An antibody Fv against the methyltransferase RsmD

The site considered here poses a problem of mixed chemistry: it combines exposed strand residues, basic side chains and an acidic loop, and a binder must repay the cost of stripping water from each polar group it covers. The target is the 16S rRNA (guanine(966)-N(2))-methyltransferase RsmD from Bacteroidota. All structures and effects on binding described here are computed by a predictive model, and none is measured.

Target sequence: MRIIGGKFGRRRFNPPANNWPTRPTTDYAKEALYNILQNRIDFEETKMLDLFGGTGNHCYEFVSRGSTDVTYVDSFGKCIAFVRKTAKELDVENNLTVLKSDVFRFIKSADEQYDFIFADPPYHLKTLNQLPDLILDNGLLATDGILVIEHDQQNSFEEHKRFVDVRKYGGCIFSFFE

Starting design: VH: QVQLQQSGPGLVKPSGTLSLTCAVSGASISDDYWWSWVRQSPGRGLEWIGGIYGADSTIYSPSLKSRVTMSVDQPKNQFSLHLTSVTAADTAVYYCARRLKGDSYWGQGTLVTVSS VL: DIQLTQSPSSLSVSVGDRVTITCRASQAVYIYLAWYQQKPGKAPKLLLYAASNLQSGVPSRFSGSGSGTDFTLTISSLQPEDFATYYCQHPSLRSFFGGGTKVEIK

Co-folded model of the target and the binder:
């Protein structure tokens, strides 16, 4: 996987992700997403939450683009170890907080807000359709904030009351909420 | 009921190491909560030192990061604070605490005096 | 980092008085602002969380309001046991405390 833009643009990372329960976003889909985001947010002033962060694809991109307050959450120990190692190699440990937690428990216990929330849940998650409500009803999204959920065609959020946009890139779909 | 019981010496020599332990009953330190140390002095008020999340992730105050470590003893259900190279400015009442949305639980406090 | 500024730093008041204490955050914190009471020699005790939610066992004379940057703790009719120091807190990952407000007998 590769960081696309910012301070660490073109950096490559090869996680030993054989049999890891992660779904990597393609470089094409990631580039398309960040072309949208660079016109909508100021990364340097954005407090970011990366839920189901996996190998860290999005948290690295945010810190690379100038974000200084990024929180990564995942429950899988090998991903946690990889992301902590990478944060050290990039010298961004002061900008990136890496938490090992069940994501649903984290959401229910959170007592602060984020300007941008990205969630990339496992595609087989039976409760995936409930995820926007869980995040939004627990008050995690700040005023004028953006929530993006990555999913496939098995799910649709277009009828959700806070849904605002959808972008599709092959089998990768980004649903936007505000 | 969750209870936090502190132990450790109340007198430390300059340049020495402050060491305190917090024993937890009524909950597991591996639960997804922040297990924290906070200190209080007349000149600085309440100051967060650092925290351990779920017996795993550790975050320290930037101003103390170079001198502080925290650790967990899961079999004993305890977490500890170590602050090195202490000076008179580190004289304070030290509290351990659990942060929970709604309720918070605090230890009884330990006055630690840094003196020759 | 978020700075919390409390006002006033101290109050001289009588039993039965209405007491108002303010807390201002240097950045917006939505409603994530807690209030603590501390008596000499004791650990802080949580009174309110999420700006206005009264902690179980805390008397109804305590109330809180605010969102964003400006928050208020109110004691509607001060009782003898309410003479204490009061702290606001933003309970983020790097918990932040206000400087305190000492409420003293007049």
């Amino acid at each position: 996987m590769r960081i696309i833009g910012g301070k660490f643009g073109r950096r490559r990372f090869n996680p030993p992700a054989n049999n890891w329960p992660t779904r990597p976003t393609t470089d094409y889909a990631k580039e398309a997403l960040y072309n949208i985001l660079q016109n909508r947010i100021d990364f340097e002033e954005t407090k970011m939450l990366d839920l189901f962060g996996g190998t860290g694809n999005h948290c690295y991109e945010f810190v690379s683009r100038g974000s200084t307050d990024v929180t990564y959450v995942d429950s899988f120990g090998k991903c946690i170890a990889f992301v902590r190692k990478t944060a050290k190699e990039l010298d961004v440990e002061n900008n990136l907080t890496v938490l090992k937690s069940d994501v649903f428990r984290f959401i229910k216990s959170a007592d602060e807000q984020y300007d941008f929330i990205f969630a990339d849940p496992p595609y087989h998650l039976k409760t995936l359709n409930q995820l926007p409500d869980l995040i939004l009803d627990n008050g995690l999204l700040a005023t004028d904030g953006i929530l993006v959920i990555e999913h496939d065609q098995q799910n649709s959020f277009e009828e959700h009351k806070r849904f605002v946009d959808v972008r599709k890139y092959g089998g990768c779909i980004f649903s936007f909420f505000e | 009921q969750v209870q936090l019981q502190q132990s450790g010496p109340g007198l430390v020599k300059p340049s020495g190491t402050l060491s305190l332990t917090c024993a937890v009953s009524g909950a597991s330190i591996s639960d997804d909560y922040w297990w924290s140390w906070v200190r209080q002095s007349p000149g600085r008020g309440l100051e967060w030192i650092g925290g351990i999340y779920g017996a795993d992730s550790t975050i320290y105050s930037p101003s103390l990061k170079s001198r502080v470590t925290m650790s967990v003893d899961q079999p004993k259900n305890q977490f500890s604070l170590h602050l090195t190279s202490v000076t008179a400015a580190d004289t304070a009442v030290y509290y351990c605490a659990r942060r929970l949305k709604g309720d918070s639980y605090w230890g009884q406090g330990t006055l630690v005096t840094v003196s020759s | 980092d978020i700075q919390l500024t409390q006002s006033p730093s101290s109050l001289s008041v009588s039993v039965g008085d209405r007491v108002t204490i303010t807390c201002r955050a240097s950045q917006a914190v939505y409603i994530y602002l807690a209030w603590y009471q501390q008596k000499p020699g004791k650990a802080p005790k949580l009174l309110l969380y999420a700006a206005s939610n009264l902690q179980s066992g805390v008397p109804s004379r305590f109330s809180g309001s605010g969102s964003g940057t400006d928050f208020t703790l109110t004691i509607s009719s001060l009782q003898p046991e309410d003479f204490a120091t009061y702290y606001c807190q933003h309970p983020s990952l790097r918990s932040f405390f206000g400087g305190g407000t000492k409420v003293e007998i007049k």

Numbering is sequential along each chain. Binder residues carry the prefix VH or VL, and all others belong to the target. Each mutant is made from, and compared with, the working design, meaning the best design up to that point.

VL Y32H alters a CDR-L1 tyrosine that packs against Asp111, Glu112 and Gln113 and hydrogen-bonds to the backbone of Asn138. With this substitution, recognition of the target is predicted to improve, and the mutant becomes the working design. The histidine stays against Asp111 and Glu112 but bonds to the backbone of Gly139 instead, while VH Lys101 comes to rest on Asp111. A smaller polar ring probably fits the acidic loop more comfortably.

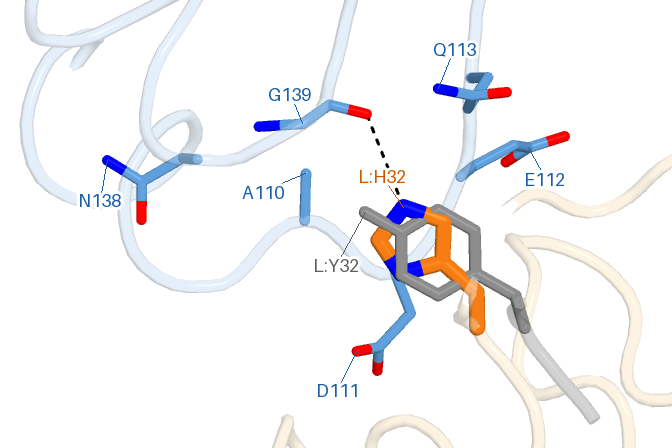
VL Y32H beside Asp111, Glu112, Gln113, Asn138 and Gly139, with the old side chain in gray, the new one in orange and target residues in blue. Dashes in these pictures mark polar contacts in a single prediction; the text goes by what most predictions agree on, which may be fewer bonds.

VH L100N replaces a CDR-H3 leucine that lies against Ser109. The substitution undermines the modelled interaction. Asparagine makes no lasting contact, and a new hydrogen bond from VH Asp32 to Ser101 does not compensate. Leucine's nonpolar surface seems more useful here than an unpartnered amide.

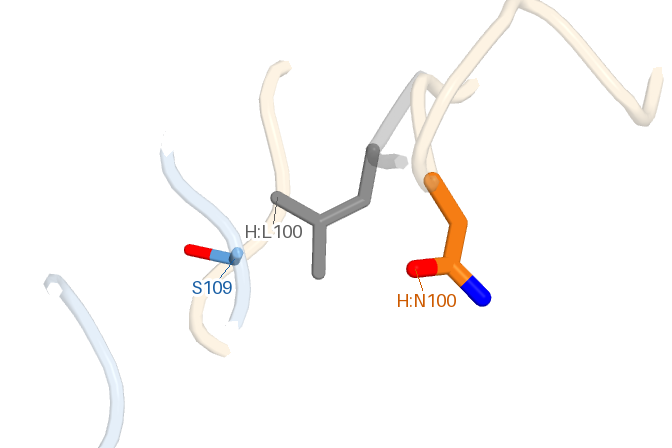
VH L100N shown with Ser109.

VL S92H changes a CDR-L3 serine that rests on Glu112. Per the model, binding moves sharply downward. The histidine still touches Glu112, and VL His32 even gains hydrogen bonds to the backbone of Asp111 and Glu112. These contacts do not explain the loss, though the ring may be too bulky for this part of the loop.

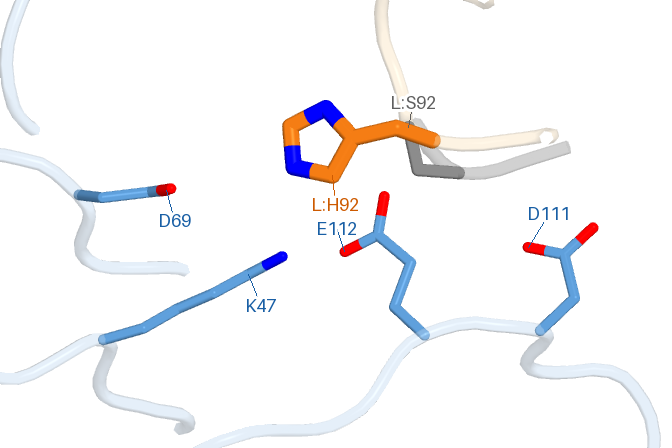
VL S92H shown with Lys47, Asp69, Asp111 and Glu112.

VL P91N removes the neighbouring proline, which packs against Asp111. The predicted direction of binding is steeply downward. The model cannot place this mutant reliably, so its contacts are unknown. Proline restricts the backbone and may hold CDR-L3 in the shape the target requires.

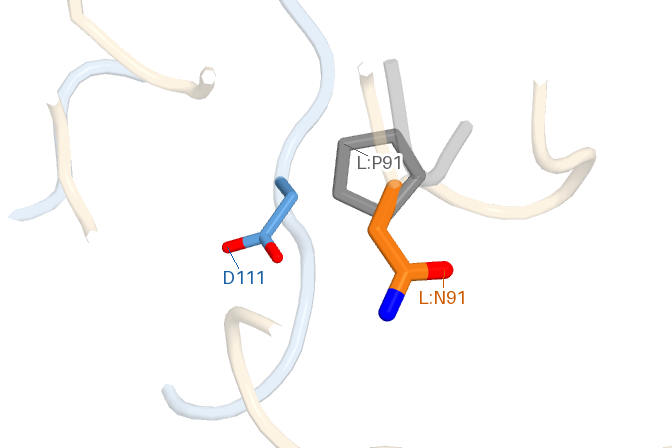
VL P91N shown with Asp111.

VH Y53T concerns a CDR-H2 tyrosine that both packs against Ser101 and hydrogen-bonds to it. Should threonine take its place, recognition is expected to deteriorate greatly. Again no dependable binding geometry emerges. Threonine keeps a hydroxyl but presumably lacks the reach and broad face of the aromatic ring.

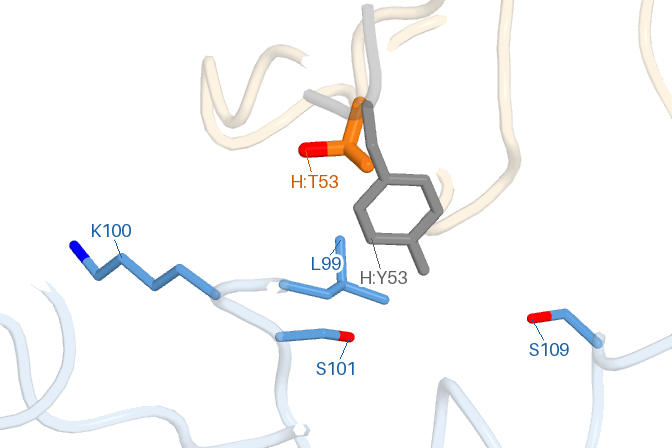
VH Y53T shown with Leu99, Lys100, Ser101 and Ser109.

VH R99L exchanges the CDR-H3 arginine that forms a salt bridge with Asp111. Owing to this change, the computed interaction is severely undermined. The position of the Fv on the target becomes uncertain. Leucine cannot pair with a carboxylate, which suggests that the salt bridge anchors the complex.

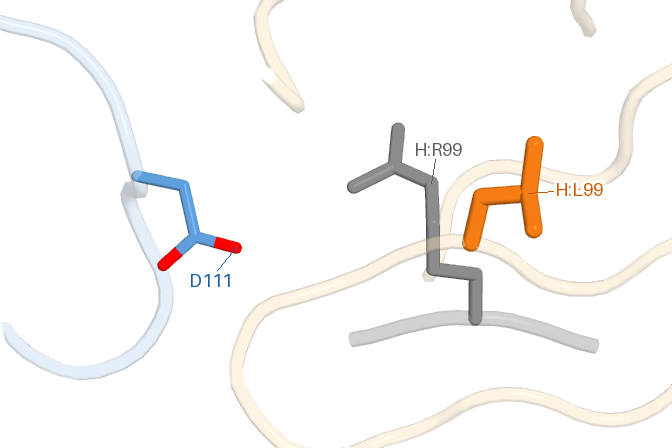
VH R99L shown with Asp111.

VH L100E returns to the leucine that lies against Ser109. Relative to the working design, modelled binding falls. Glutamate finds no stable partner, and VH Lys101 leaves Asp111, although VL Leu93 gains contact with Glu112. As with asparagine, a polar group appears a poor trade for nonpolar packing, and a negative charge may also be unwelcome near the acidic loop.

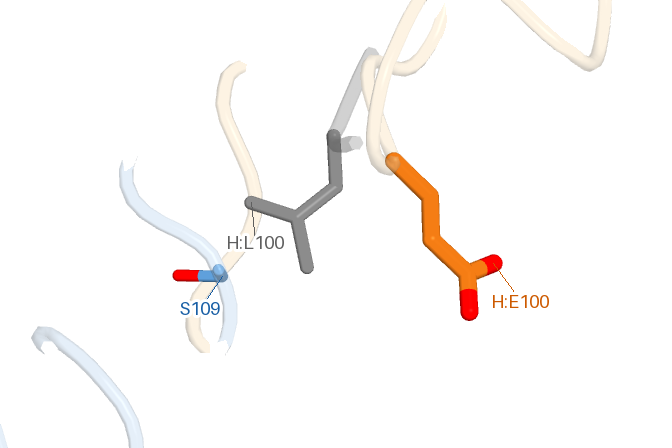
VH L100E shown with Ser109.

VH I59V shortens a CDR-H2 isoleucine that packs against Thr97. In predicted binding there is no clear movement either way, and the working design stands. Valine only grazes Thr97, but it retains the β-branched shape, which may matter more than the missing carbon.

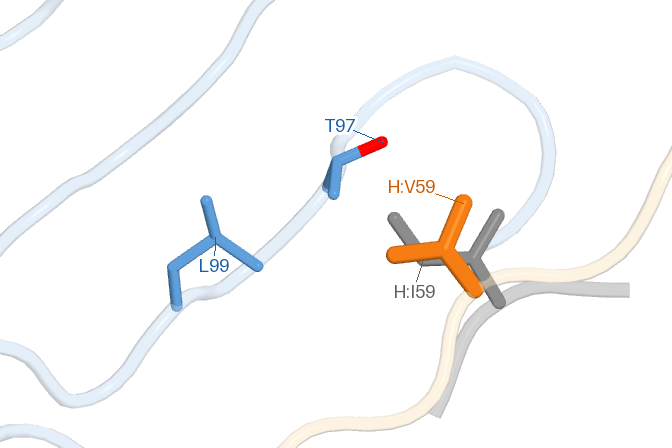
VH I59V shown with Thr97 and Leu99.

VL L93P alters a CDR-L3 leucine whose side chain rests on Thr97 in the working design and whose backbone hydrogen-bonds to Glu112. Should this substitution be made, recognition is predicted to deteriorate. Proline holds neither contact, and VL Ser92 loses Glu112, while VH contacts shift with both gains and losses. The likely cause is that proline lacks both a backbone NH and the reach of leucine.

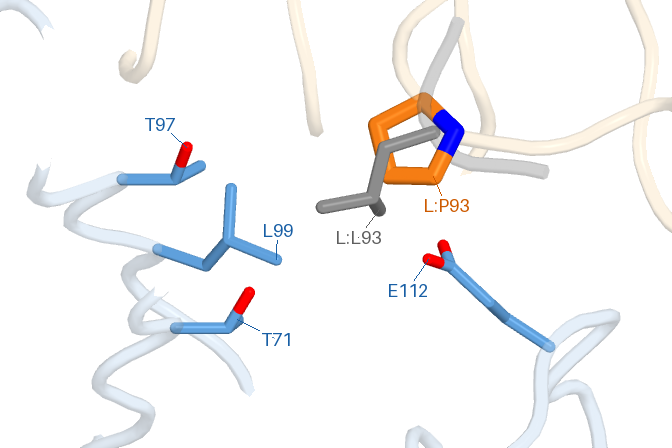
VL L93P shown with Thr71, Thr97, Leu99 and Glu112.

VL L93Y puts an aromatic ring in place of the same leucine, with its contacts to Thr97 and Glu112. The modelled interaction is heavily undermined as a result. Tyrosine keeps the backbone bond, packs against Glu112 and hydrogen-bonds to Asp69, but leaves Thr97. Although VH Asp32 and VH Tyr53 gain contacts, VH Asp56 loses Lys100, and VH Ser57 loses both Leu99 and Lys100. The larger ring may lever CDR-H2 away from the strand.

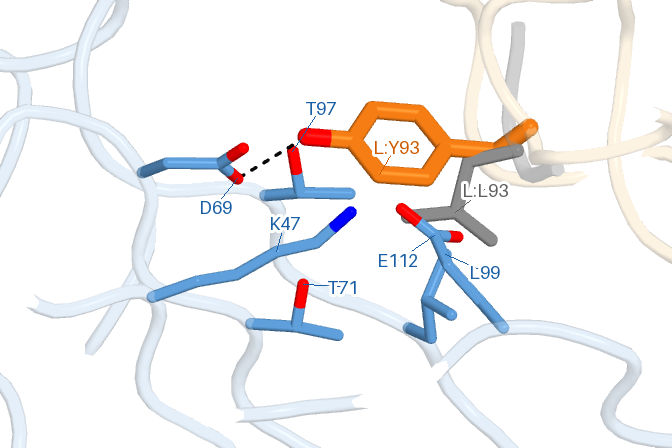
VL L93Y shown with Asp69, Thr71, Thr97, Leu99 and Glu112.

VH S57R replaces a CDR-H2 serine that hydrogen-bonds to Arg84 and to the backbone of Val98 and Lys100, and also packs against Leu99. According to the model, binding drops steeply. Arginine retains only the Leu99 contact. VH Asp56 parts from Lys100 and VH Ile59 from Thr97, despite some gains nearby. A small hydroxyl can nestle against the strand backbone, whereas a long cation probably cannot, and may be repelled by Arg84.

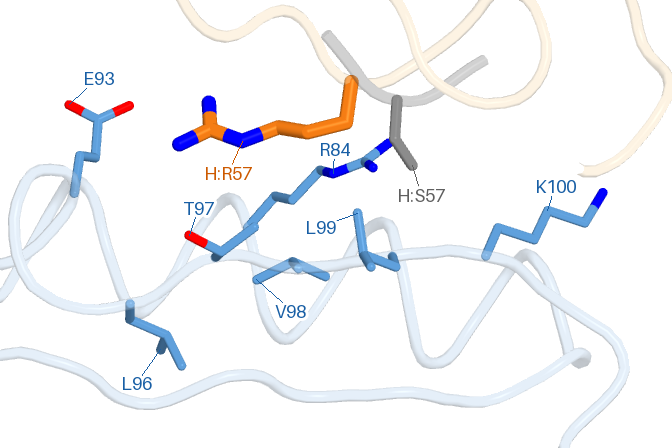
VH S57R shown with Arg84, Thr97, Val98, Leu99 and Lys100.

VH I59W enlarges the isoleucine that packs against Thr97. For computed binding, the direction is strongly downward. Tryptophan covers both Thr97 and Leu99, but VH Ser57 loses its bond to the Val98 backbone. The added bulk seems to disturb the close approach of that serine.

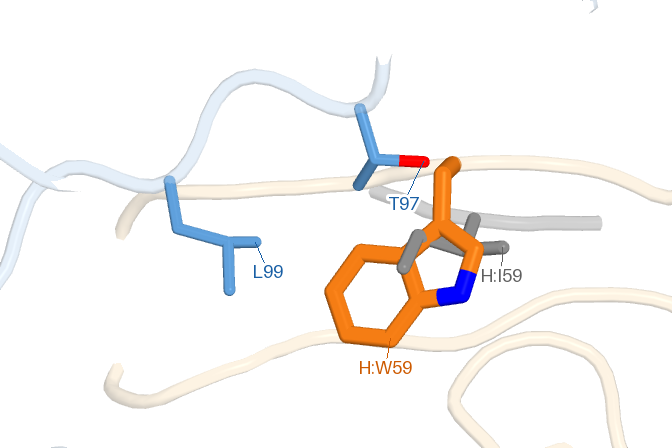
VH I59W shown with Thr97 and Leu99.

VH I59L swaps the same isoleucine on Thr97 for its isomer. With leucine here, recognition is expected to deteriorate. The new side chain scarcely reaches Thr97, and VH Asp56 loses its packing against Lys100. Since valine is tolerated with similarly faint contact, the loss of β-branching is the more plausible cause.

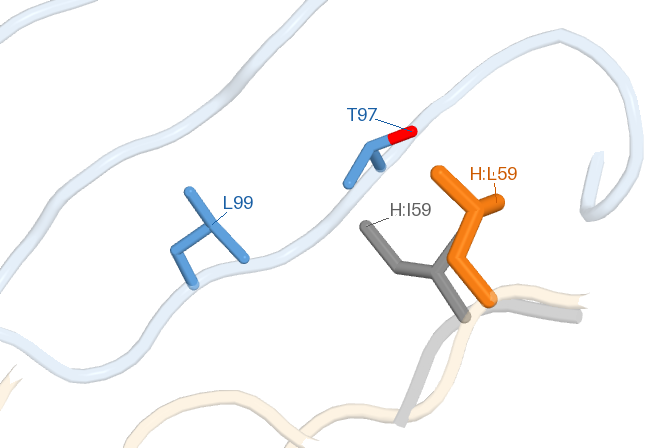
VH I59L shown with Thr97 and Leu99.

VL S92G removes the side chain of the serine resting on Glu112. Through this substitution the predicted interaction is reinforced, and the mutant becomes the working design. Glycine only brushes Asp111 and Glu112, while VL Leu93 gains packing against Thr71. Together with the histidine result, this suggests that CDR-L3 settles best with minimal bulk here, perhaps helped by glycine's backbone freedom.

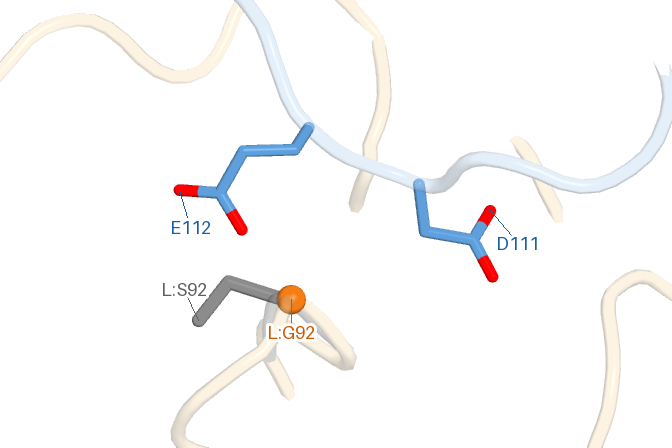
VL S92G shown with Asp111 and Glu112.

VH I59Y introduces a phenol ring where isoleucine meets Thr97. Per the model, binding moves far below that of the working design. Tyrosine packs against Thr97 and Leu99 and hydrogen-bonds to the Val98 backbone, but VH Ser57 loses its bond to Lys100 and VL Leu93 loses Thr71. Like tryptophan, it appears to make its own contacts at the expense of its neighbours.

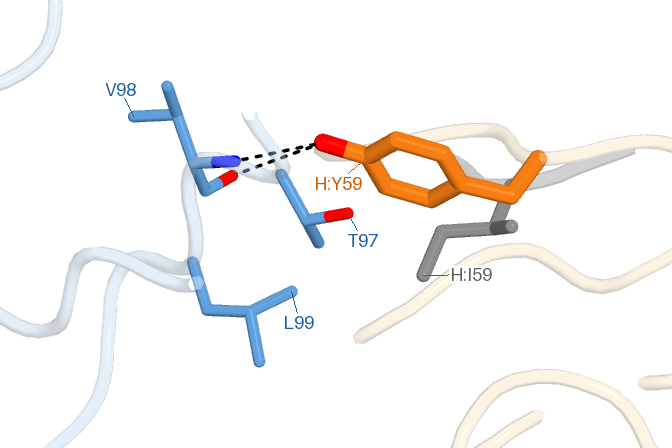
VH I59Y shown with Thr97, Val98 and Leu99.

VL S95P changes a CDR-L3 serine that has no persistent contact with the target. The direction of predicted binding is upward, and the substitution is kept. Proline makes no lasting contact either, yet new hydrogen bonds join the VL Gly92 backbone to Asp111, the VH Asp32 backbone to Arg105, and VH Lys101 to the Lys108 backbone, with VH Lys101 giving up its packing on Asp111. The effect is presumably indirect, with proline stiffening CDR-L3 in a favorable shape.

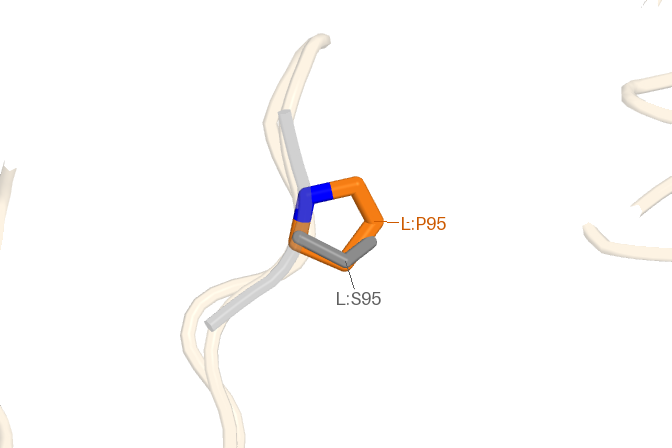
VL S95P, with no target residue near enough to be drawn.

The best design overall therefore carries VL Y32H, S92G and S95P, with VH unchanged. It is predicted to bind far better than the starting design, and its interface is modelled with confidence.

Final design: VH: QVQLQQSGPGLVKPSGTLSLTCAVSGASISDDYWWSWVRQSPGRGLEWIGGIYGADSTIYSPSLKSRVTMSVDQPKNQFSLHLTSVTAADTAVYYCARRLKGDSYWGQGTLVTVSS VL: DIQLTQSPSSLSVSVGDRVTITCRASQAVYIHLAWYQQKPGKAPKLLLYAASNLQSGVPSRFSGSGSGTDFTLTISSLQPEDFATYYCQHPGLRPFFGGGTKVEIK

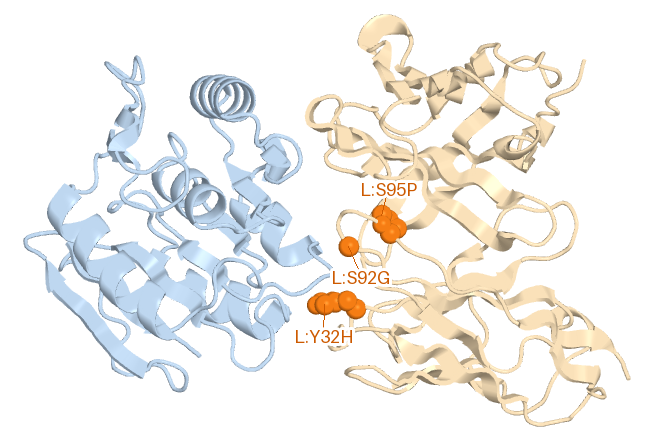
The whole final complex, with the target in pale blue, the binder in pale orange and the side chains that differ from the start as orange spheres.

The predictions favor a binder that grips two regions of this target. At the acidic loop, they favor a cation at VH Arg99 to pair with Asp111, a compact polar ring at VL His32, and a CDR-L3 shaped by VL Pro91, VL Gly92 and VL Pro95. VL Leu93 adds aliphatic packing and a backbone bond to Glu112, and nonpolar VH Leu100 covers nearby Ser109. Along the strand from Thr97 to Ser101, they favor an aromatic at VH Tyr53, a small hydroxyl at VH Ser57, and isoleucine or valine at VH position 59. Salt bridges from VH Asp32 to Arg105, VH Asp56 to Arg84 and VL Arg94 to Asp69 complete the modelled interface, although no substitution tests them.

The predictions disfavor bulky side chains at VH positions 57 and 59 and VL positions 92 and 93, leucine at VH position 59, proline at VL position 93, and polar replacements for VH Leu100. On this surface, they reward close fit and intact backbone hydrogen bonds over the extra contacts that a larger side chain can make.